# A nanobody against a YraN family protein

Our target is a YraN family protein from Levyella: MSTTLQGRNAEQAVAALYQEHGYQILEHNFRSRHGEIDIIAARGQTLHFIEVKARTNKRYAYPQEAVCAWKRRRLSLTALYYLVRHPYLPYAVYLFDVAEVYLQQRRIRVLQNAFPMESSRWMS

Our starting binder is this nanobody: QVQLQESGGGLVQAGGSLRLSCAASGRTGSPDAMGWFRKAPGKEREFVAAINVPFNFTYYADSVKGRFAFSRDNAKNTVYLQMNSLKPEDTAVYYCVAMFFRRVRPSSRLLSRYWGQGTQVTVSS

This is the structural model for those sequences.
């Protein structure tokens, strides 16, 4: 379960974790008319679009890919908007990450490159 | 490699119109995104308009929304920027950019970016 306050705490923890691993945080809560991306971070030539999910408990029934198809679509549209707005940035590789924050256990689990850019209904 | 050829710039009086075009060649597939940026003297390069081809959405900077219209001719691999109601502050070199997204192995996502040489637009008062 995540509230606005719990969500912000989770996002800050994920950003700190990425910074500890040498990432530069470029954006928090980058928005487009399609949605928002919680964190955009970079290291070397690689750009990461990070979805943060706050959890209050562990459930084995929840898959690691709990970002549903249409959420992935909204993330893809927002990432494309970021990329087209900043074509002069030096990054050559882009990845979508999912960071799961288990608030009670005070753990963060990161799945980098969790899914590809969504392209379902109107492109091949 | 991809080559971008811009055309259609020139001198026009305020209130007038120009149509820029940008043709992409040297690659068989369509770009995944194309856009226009501009650089005025003493200012940083500024986003003008773009399209993401897979989702067929267009985007405009607030300063040009309602006056500029982005369009695309898929058959010619060409994009256009129709610029209406031009103002002196629209004076700039306009650059076309094309972006290609490529999947290399399941784990890698590559982004290639190609820029045109630019075309001058000058709007006189």
């Amino acid at each position: 379960m995540s509230t606005t306050l719990q969500g912000r705490n989770a996002e800050q923890a994920v950003a700190a974790l990425y910074q500890e691993h040498g990432y530069q945080i470029l954006e928090h809560n980058f928005r487009s008319r399609h949605g928002e991306i919680d964190i955009i971070a970079a290291r070397g030539q690689t750009l990461h679009f990070i979805e943060v999910k706050a959890r209050t408990n562990k459930r084995y029934a929840y898959p690691q890919e709990a970002v549903c198809a249409w959420k992935r679509r909204r993330l893809s549209l927002t990432a494309l908007y970021y990329l087209v707005r900043h074509p002069y940035l030096p990054y050559a590789v882009y990845l979508f990450d999912v960071a799961e924050v288990y608030l009670q256990q005070r753990r963060i689990r990161v799945l980098q490159n969790a899914f590809p850019m969504e392209s379902s209904r109107w492109m091949s | 490699q991809v080559q971008l050829q811009e055309s259609g710039g020139g001198l026009v009086q305020a209130g007038g119109s120009l149509r820029l075009s940008c043709a992409a060649s040297g690659r068989t597939g369509s770009p995944d995104a194309m856009g226009w940026f501009r650089k005025a003297p003493g200012k940083e390069r500024e986003f003008v308009a773009a399209i993401n081809v897979p989702f067929n959405f267009t985007y405009y900077a607030d300063s040009v929304k309602g006056r500029f219209a982005f369009s695309r001719d898929n058959a010619k691999n060409t994009v256009y920027l129709q610029m209406n109601s031009l103002k002196p502050e629209d004076t700039a070199v306009y650059y076309c950019v094309a972006m290609f997204f490529r999947r290399v192995r399941p784990s890698s996502r590559l982004l290639s970016r190609y820029w045109g040489q630019g075309t001058q637009v000058t709007v006189s008062s």

Both chains are numbered sequentially, without an antibody numbering scheme. The structures are computed, and every binding outcome is inferred from them rather than measured.

The site centres on a target helix carrying L77, L80, Y81, L83, V84 and R85. Around it lie the target's R33–H34 loop, a loop through P87, a strand bearing Y94, and a tail running onward from N113. The nanobody's CDR2 meets the helix and the H34 loop, its framework covers target R85 and P87, and CDR3 stretches from helix to strand.

## The strand and the helix

We begin in CDR3. After R109Y, the binder is predicted to lose affinity relative to the starting design. Like arginine, tyrosine pairs its backbone with target Y94 and touches P116. It trades side-chain packing against Y94 for packing and a backbone hydrogen bond at target M117, while binder R113 loses its bond to target Y91. These exchanges don't clearly explain the loss, and we keep the original.

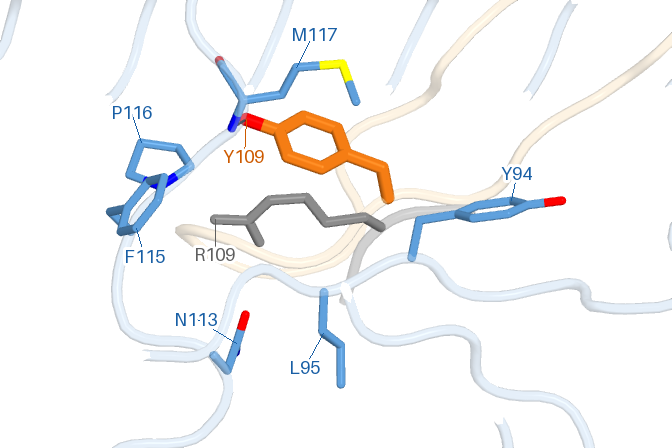
R109Y beside target Y94, P116 and M117, with the old side chain gray, the new one orange and target residues blue. Each close-up shows one of several predicted models, with close polar atoms joined by dashes; the text goes by what most predictions agree on, which may be fewer bonds.

The combination of F55L, F101V and R113K appears severely detrimental to predicted binding. The mutant cannot be placed reliably on the target. Binder F55 had covered target R73, L77 and W122, F101 had covered L80, L83 and Y94, and R113 had hydrogen-bonded to the P87 loop's backbone. All three side chains shrink, so we cannot single one out.

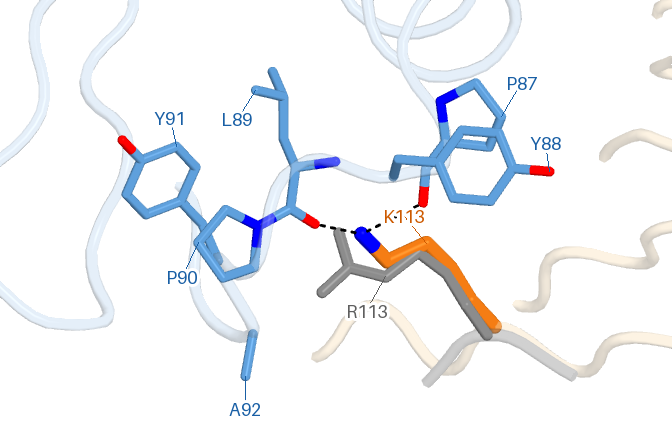
R113K beside the target loop from P87 to A92.

Where D32Q is made in CDR1, predicted affinity climbs. Aspartate had no lasting contact, whereas glutamine reaches target L80 and S119. A longer, neutral side chain probably sits more comfortably beside leucine than a carboxylate does. Although binder R109 loses its backbone pairing with target Y94, this becomes the best design so far.

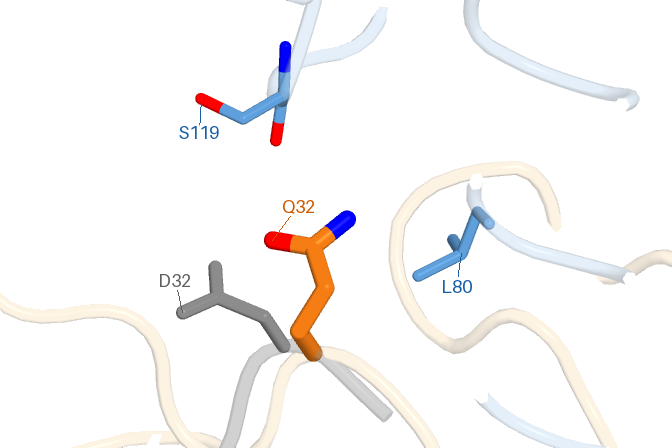
D32Q with target L80 and S119.

Once S107Y is introduced in CDR3, the binder is predicted to be neither tighter nor weaker. Serine made no stable contact, and the ring only grazes target N113, apparently burying little surface. We keep serine.

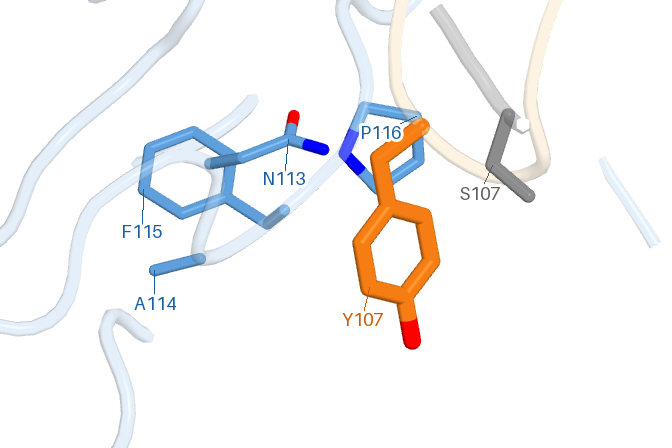
S107Y near target N113 to P116, with the old binder overlaid on the new pose.

Now N52K, in CDR2: predicted binding goes down sharply. Asparagine rested against target L80, and with lysine no convincing complex emerges. A long, charged side chain may be hard to accommodate against this hydrophobic face.

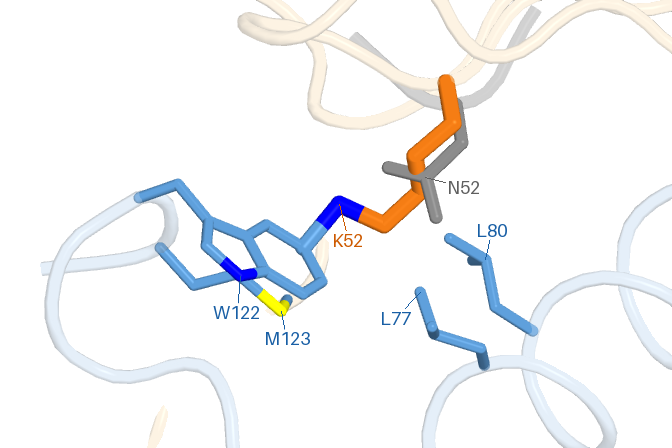
N52K among target L77, L80, W122 and M123.

## The loops flanking the helix

The modelled effect of R113M in CDR3, judged against the best design so far, is a large reduction in binding. Arginine hydrogen-bonded to the backbone of target P87, L89 and Y91, and the mutant has no dependable docking position. Methionine is long and flexible but cannot donate such bonds, which plausibly matters here.

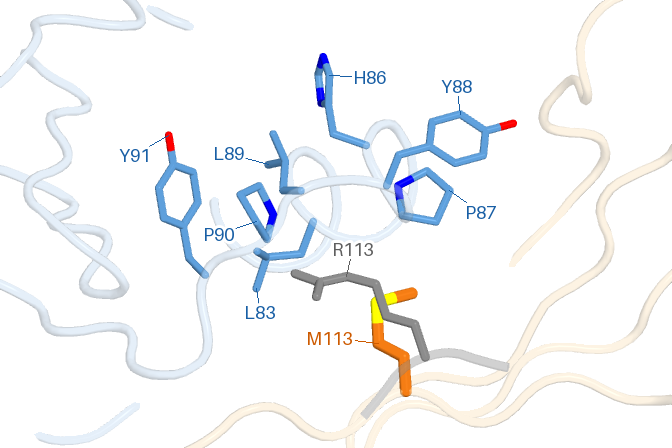
R113M beside target L83 and the loop from H86 to Y91.

After F57W and F101I, we expect a loss in affinity. In CDR2, tryptophan keeps phenylalanine's contacts with target R33 and H34 but lets go of L77. In CDR3, isoleucine keeps target Y94 but gives up L80 and M117. Both withdraw from the helix, and either could be responsible.

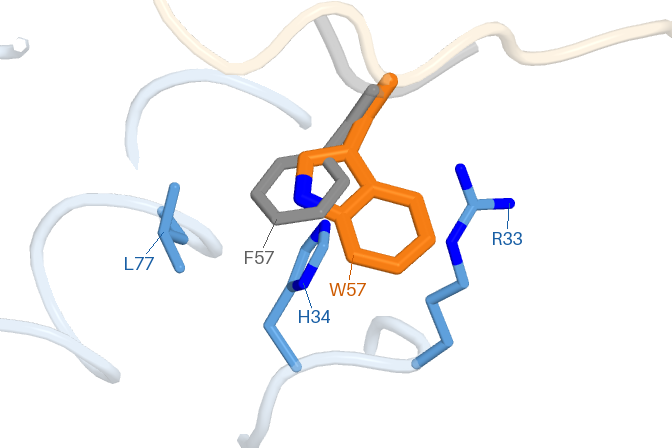
F57W with target R33, H34 and L77.

The pair S30N and L110R appears inconsequential for predicted binding. Position 30 in CDR1 stays clear of the target either way. In CDR3, leucine leaned on target A92, while arginine just brushes A92 and V93. Both positions seem peripheral, and neither mutation is kept.

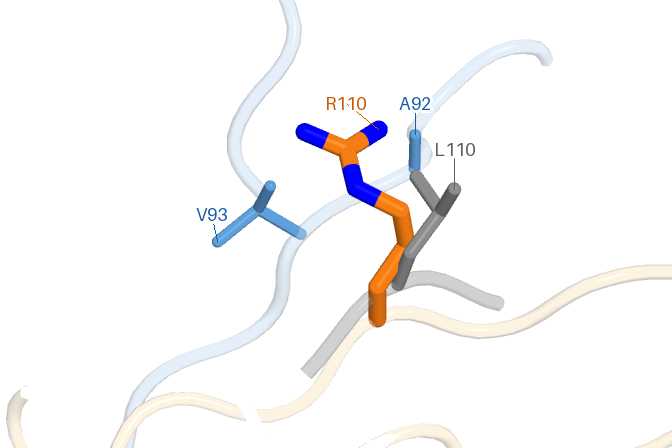
L110R near target A92 and V93.

Where A33S, A50L and Y59V are made together, predicted affinity falls steeply, leaving no trustworthy complex. Binder A33 in CDR1 and A50 in CDR2 both lay near target V84, where added polarity or bulk may fit poorly. Y59 in CDR2 touched target R33, H34 and Y81 and hydrogen-bonded to H34, which valine's side chain cannot do.

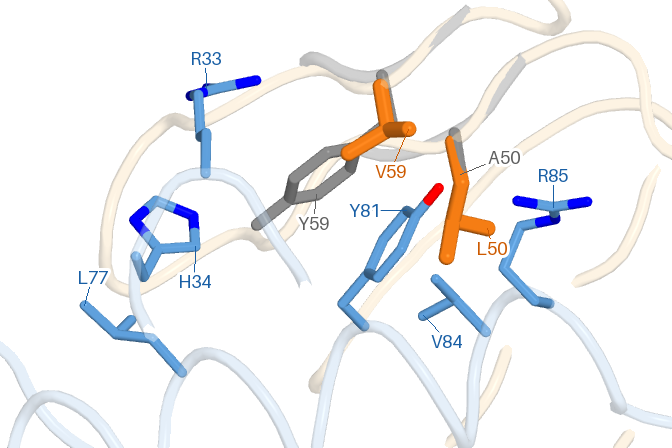
Y59V and A50L near target H34, Y81 and V84, with the mutant overlaid on the earlier design's pose.

## CDR3 along the strand and the P87 loop

Once R109H and R113F are introduced, the binder is predicted to be weaker. Histidine extends position 109's contact from target Y94 to P116 and M117. Phenylalanine still lies against target P87 but forfeits arginine's hydrogen bonds, and binder M99 loses target V84 and P87. Those losses may outweigh the added packing.

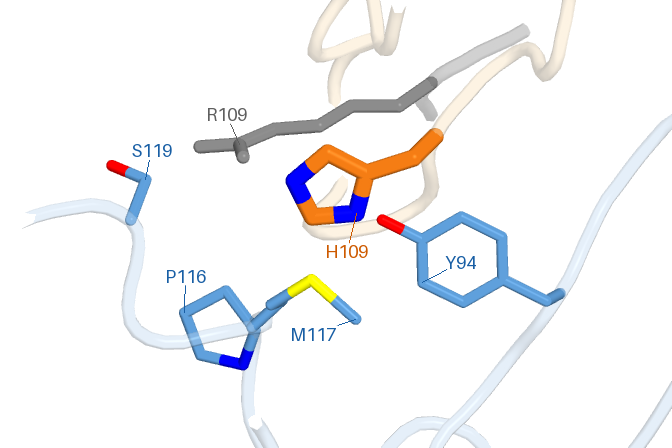
R109H with target Y94, P116, M117 and S119.

Next come R109Y, L110K and R113Y: predicted binding goes up. Y109 keeps contact with target Y94 and adds packing and a backbone hydrogen bond at M117. K110 gives up leucine's contact with target A92. Y113 replaces arginine's bonds with ones to the backbone of target L83 and H86, while nestling against L83 and P87.

Tyrosine offers both a ring and a hydrogen-bond donor, which may be why it suits position 113. But R109Y alone was unfavorable in the starting design, and nothing isolates the contributions here. All three mutations enter the best design so far.

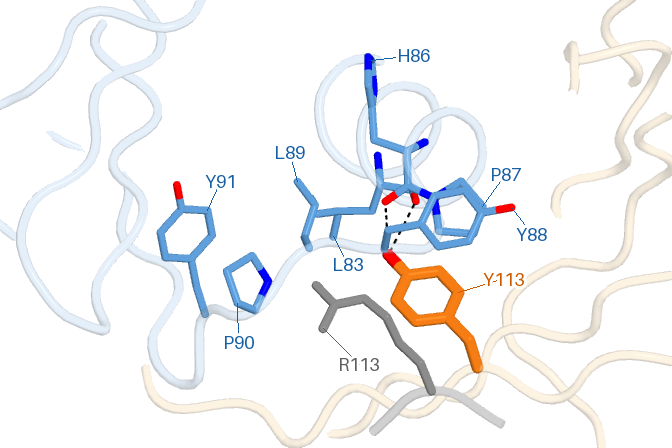
R113Y beside target L83, H86 and P87.

The effect of F101N, P106I and S107D, all in CDR3, is a large reduction in predicted binding. Phenylalanine spanned target L80, L83, Y94, M117 and S119, while asparagine retains only Y94, with a hydrogen bond. Isoleucine loses proline's faint touch on target P116. Aspartate keeps serine's hydrogen bond to target N113 and adds backbone bonding and packing there. Burying polar groups near hydrophobic surface may be costly, but the contacts leave the size of the drop unexplained.

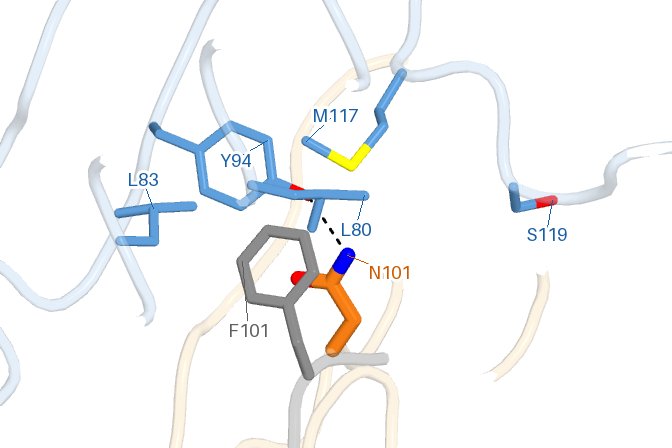
F101N among target L80, L83, Y94, M117 and S119.

## The H34 loop and the helix face

After Y59L and M99E, the binder is expected to lose much of its affinity, and its placement becomes uncertain. Leucine lacks the ring and hydroxyl that engaged target H34 and Y81. In CDR3, glutamate puts a charge where methionine met the hydrophobic target residues L83 and V84. Either could be damaging.

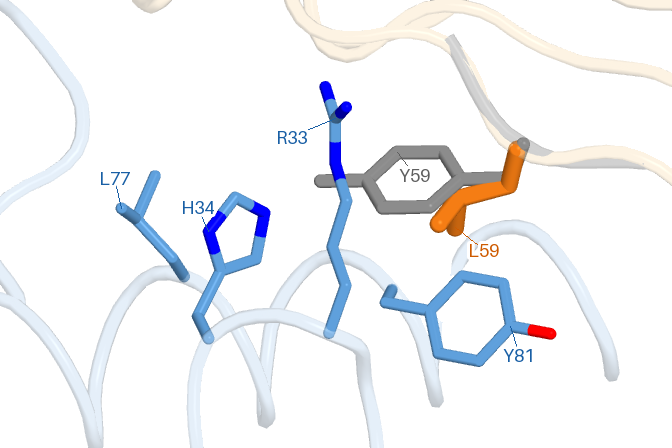
Y59L near target R33, H34, L77 and Y81, with the mutant overlaid on the earlier design's pose.

Combining A33Q with Y59S appears strongly detrimental to predicted binding, again without a credible complex. Glutamine may crowd target V84, which alanine touched. Serine has a hydroxyl, but is probably too short to bridge target H34 and Y81 as tyrosine did.

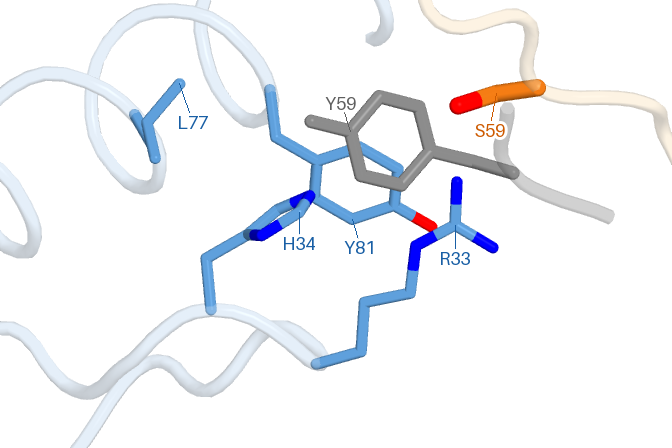
Y59S with target R33, H34, L77 and Y81.

Where A50G, P54D and Y59D are made in CDR2, predicted affinity plunges and no binding arrangement is well supported. Glycine removes the methyl group facing target V84. Position 54, whose backbone hydrogen-bonded to target R121, loses proline's rigidity, and position 59 loses its ring. Every mutant replacing Y59 has fared badly, though always with other mutations alongside.

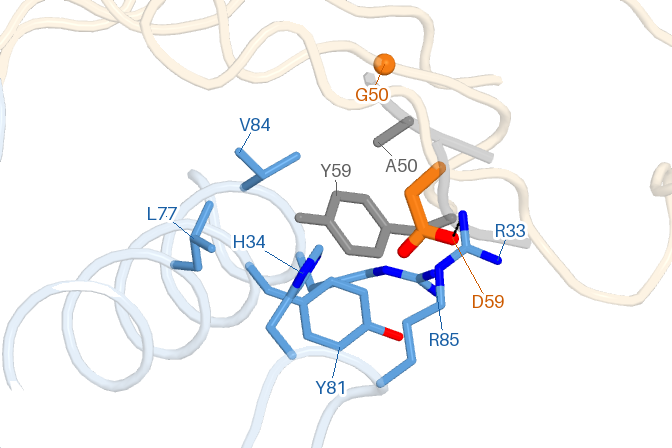
Y59D and A50G near target R33, H34, Y81 and V84.

## CDR3 and the target's tail

Once F101V and S107Y are introduced, the binder is predicted to be tighter. Valine keeps only target Y94 from phenylalanine's broad footprint. Where serine simply hydrogen-bonded to target N113, tyrosine bonds to it through the backbone and lies along N113, A114, F115 and P116. Binder T58 and Y59 also regain contact with target R33.

S107Y was neutral earlier, and F101V belonged to a mutant that fared badly. Perhaps the smaller residue, or the mutations adopted since, let CDR3 settle against the tail. We keep both.

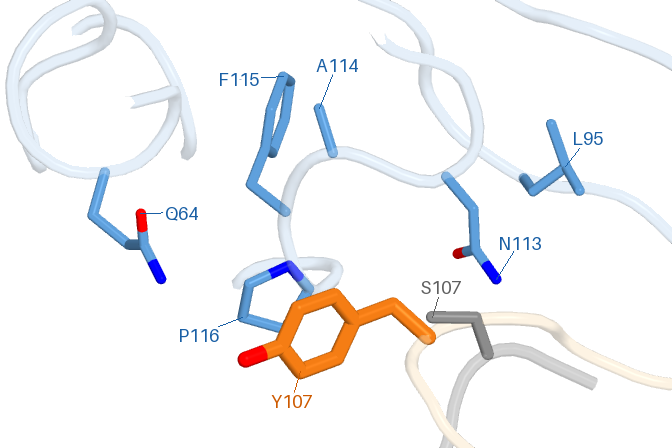
S107Y alongside target N113, A114, F115 and P116.

## What this target wants

That mutant is the best overall, carrying D32Q, F101V, S107Y, R109Y, L110K and R113Y. It is predicted to bind far better than the starting design, with a confidently modelled interface.

Its sequence is: QVQLQESGGGLVQAGGSLRLSCAASGRTGSPQAMGWFRKAPGKEREFVAAINVPFNFTYYADSVKGRFAFSRDNAKNTVYLQMNSLKPEDTAVYYCVAMFVRRVRPYSYKLSYYWGQGTQVTVSS

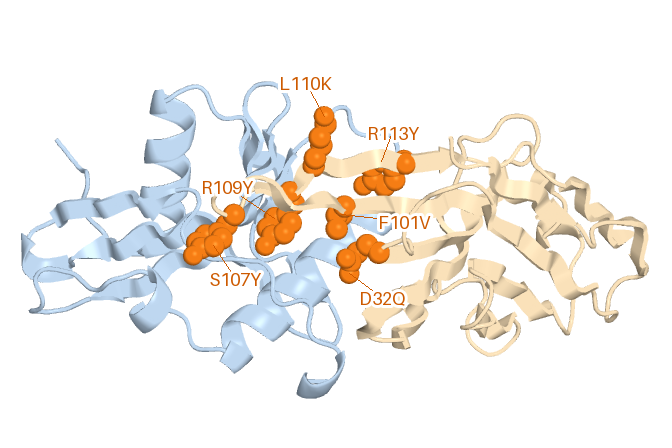
The final complex, with the target pale blue, the binder pale orange and side chains that differ from the start as orange spheres.

Along the target helix, the predictions favor mostly hydrophobic cover: small binder A33 and A50 against V84, M99 against L83 and V84, and neutral Q32 against L80. Aromatic binder F55 and F57 meet target L77, and Y59 supplies a ring and hydroxyl at target H34 and Y81. Framework F37, F47 and W115, never varied, cover the target's R85–Y88 stretch.

In CDR3, the predictions favor a side chain at 113 that both packs and hydrogen-bonds to the target backbone near P87, as arginine and tyrosine do. Binder Y109 and L111 pair with the backbone of target Y94 and A92, while Y107 and Y109 cover the target's tail. These tyrosines were favored only in combination. Position 101 can shrink to valine in the right setting, and positions 30 and 110 seem tolerant.

The clearest things to avoid, on single-mutation predictions, are lysine at binder 52 and methionine at 113. The combined mutants also argue, less directly, against replacing Y59, enlarging A33 or A50, and putting polar side chains at 99 or 101.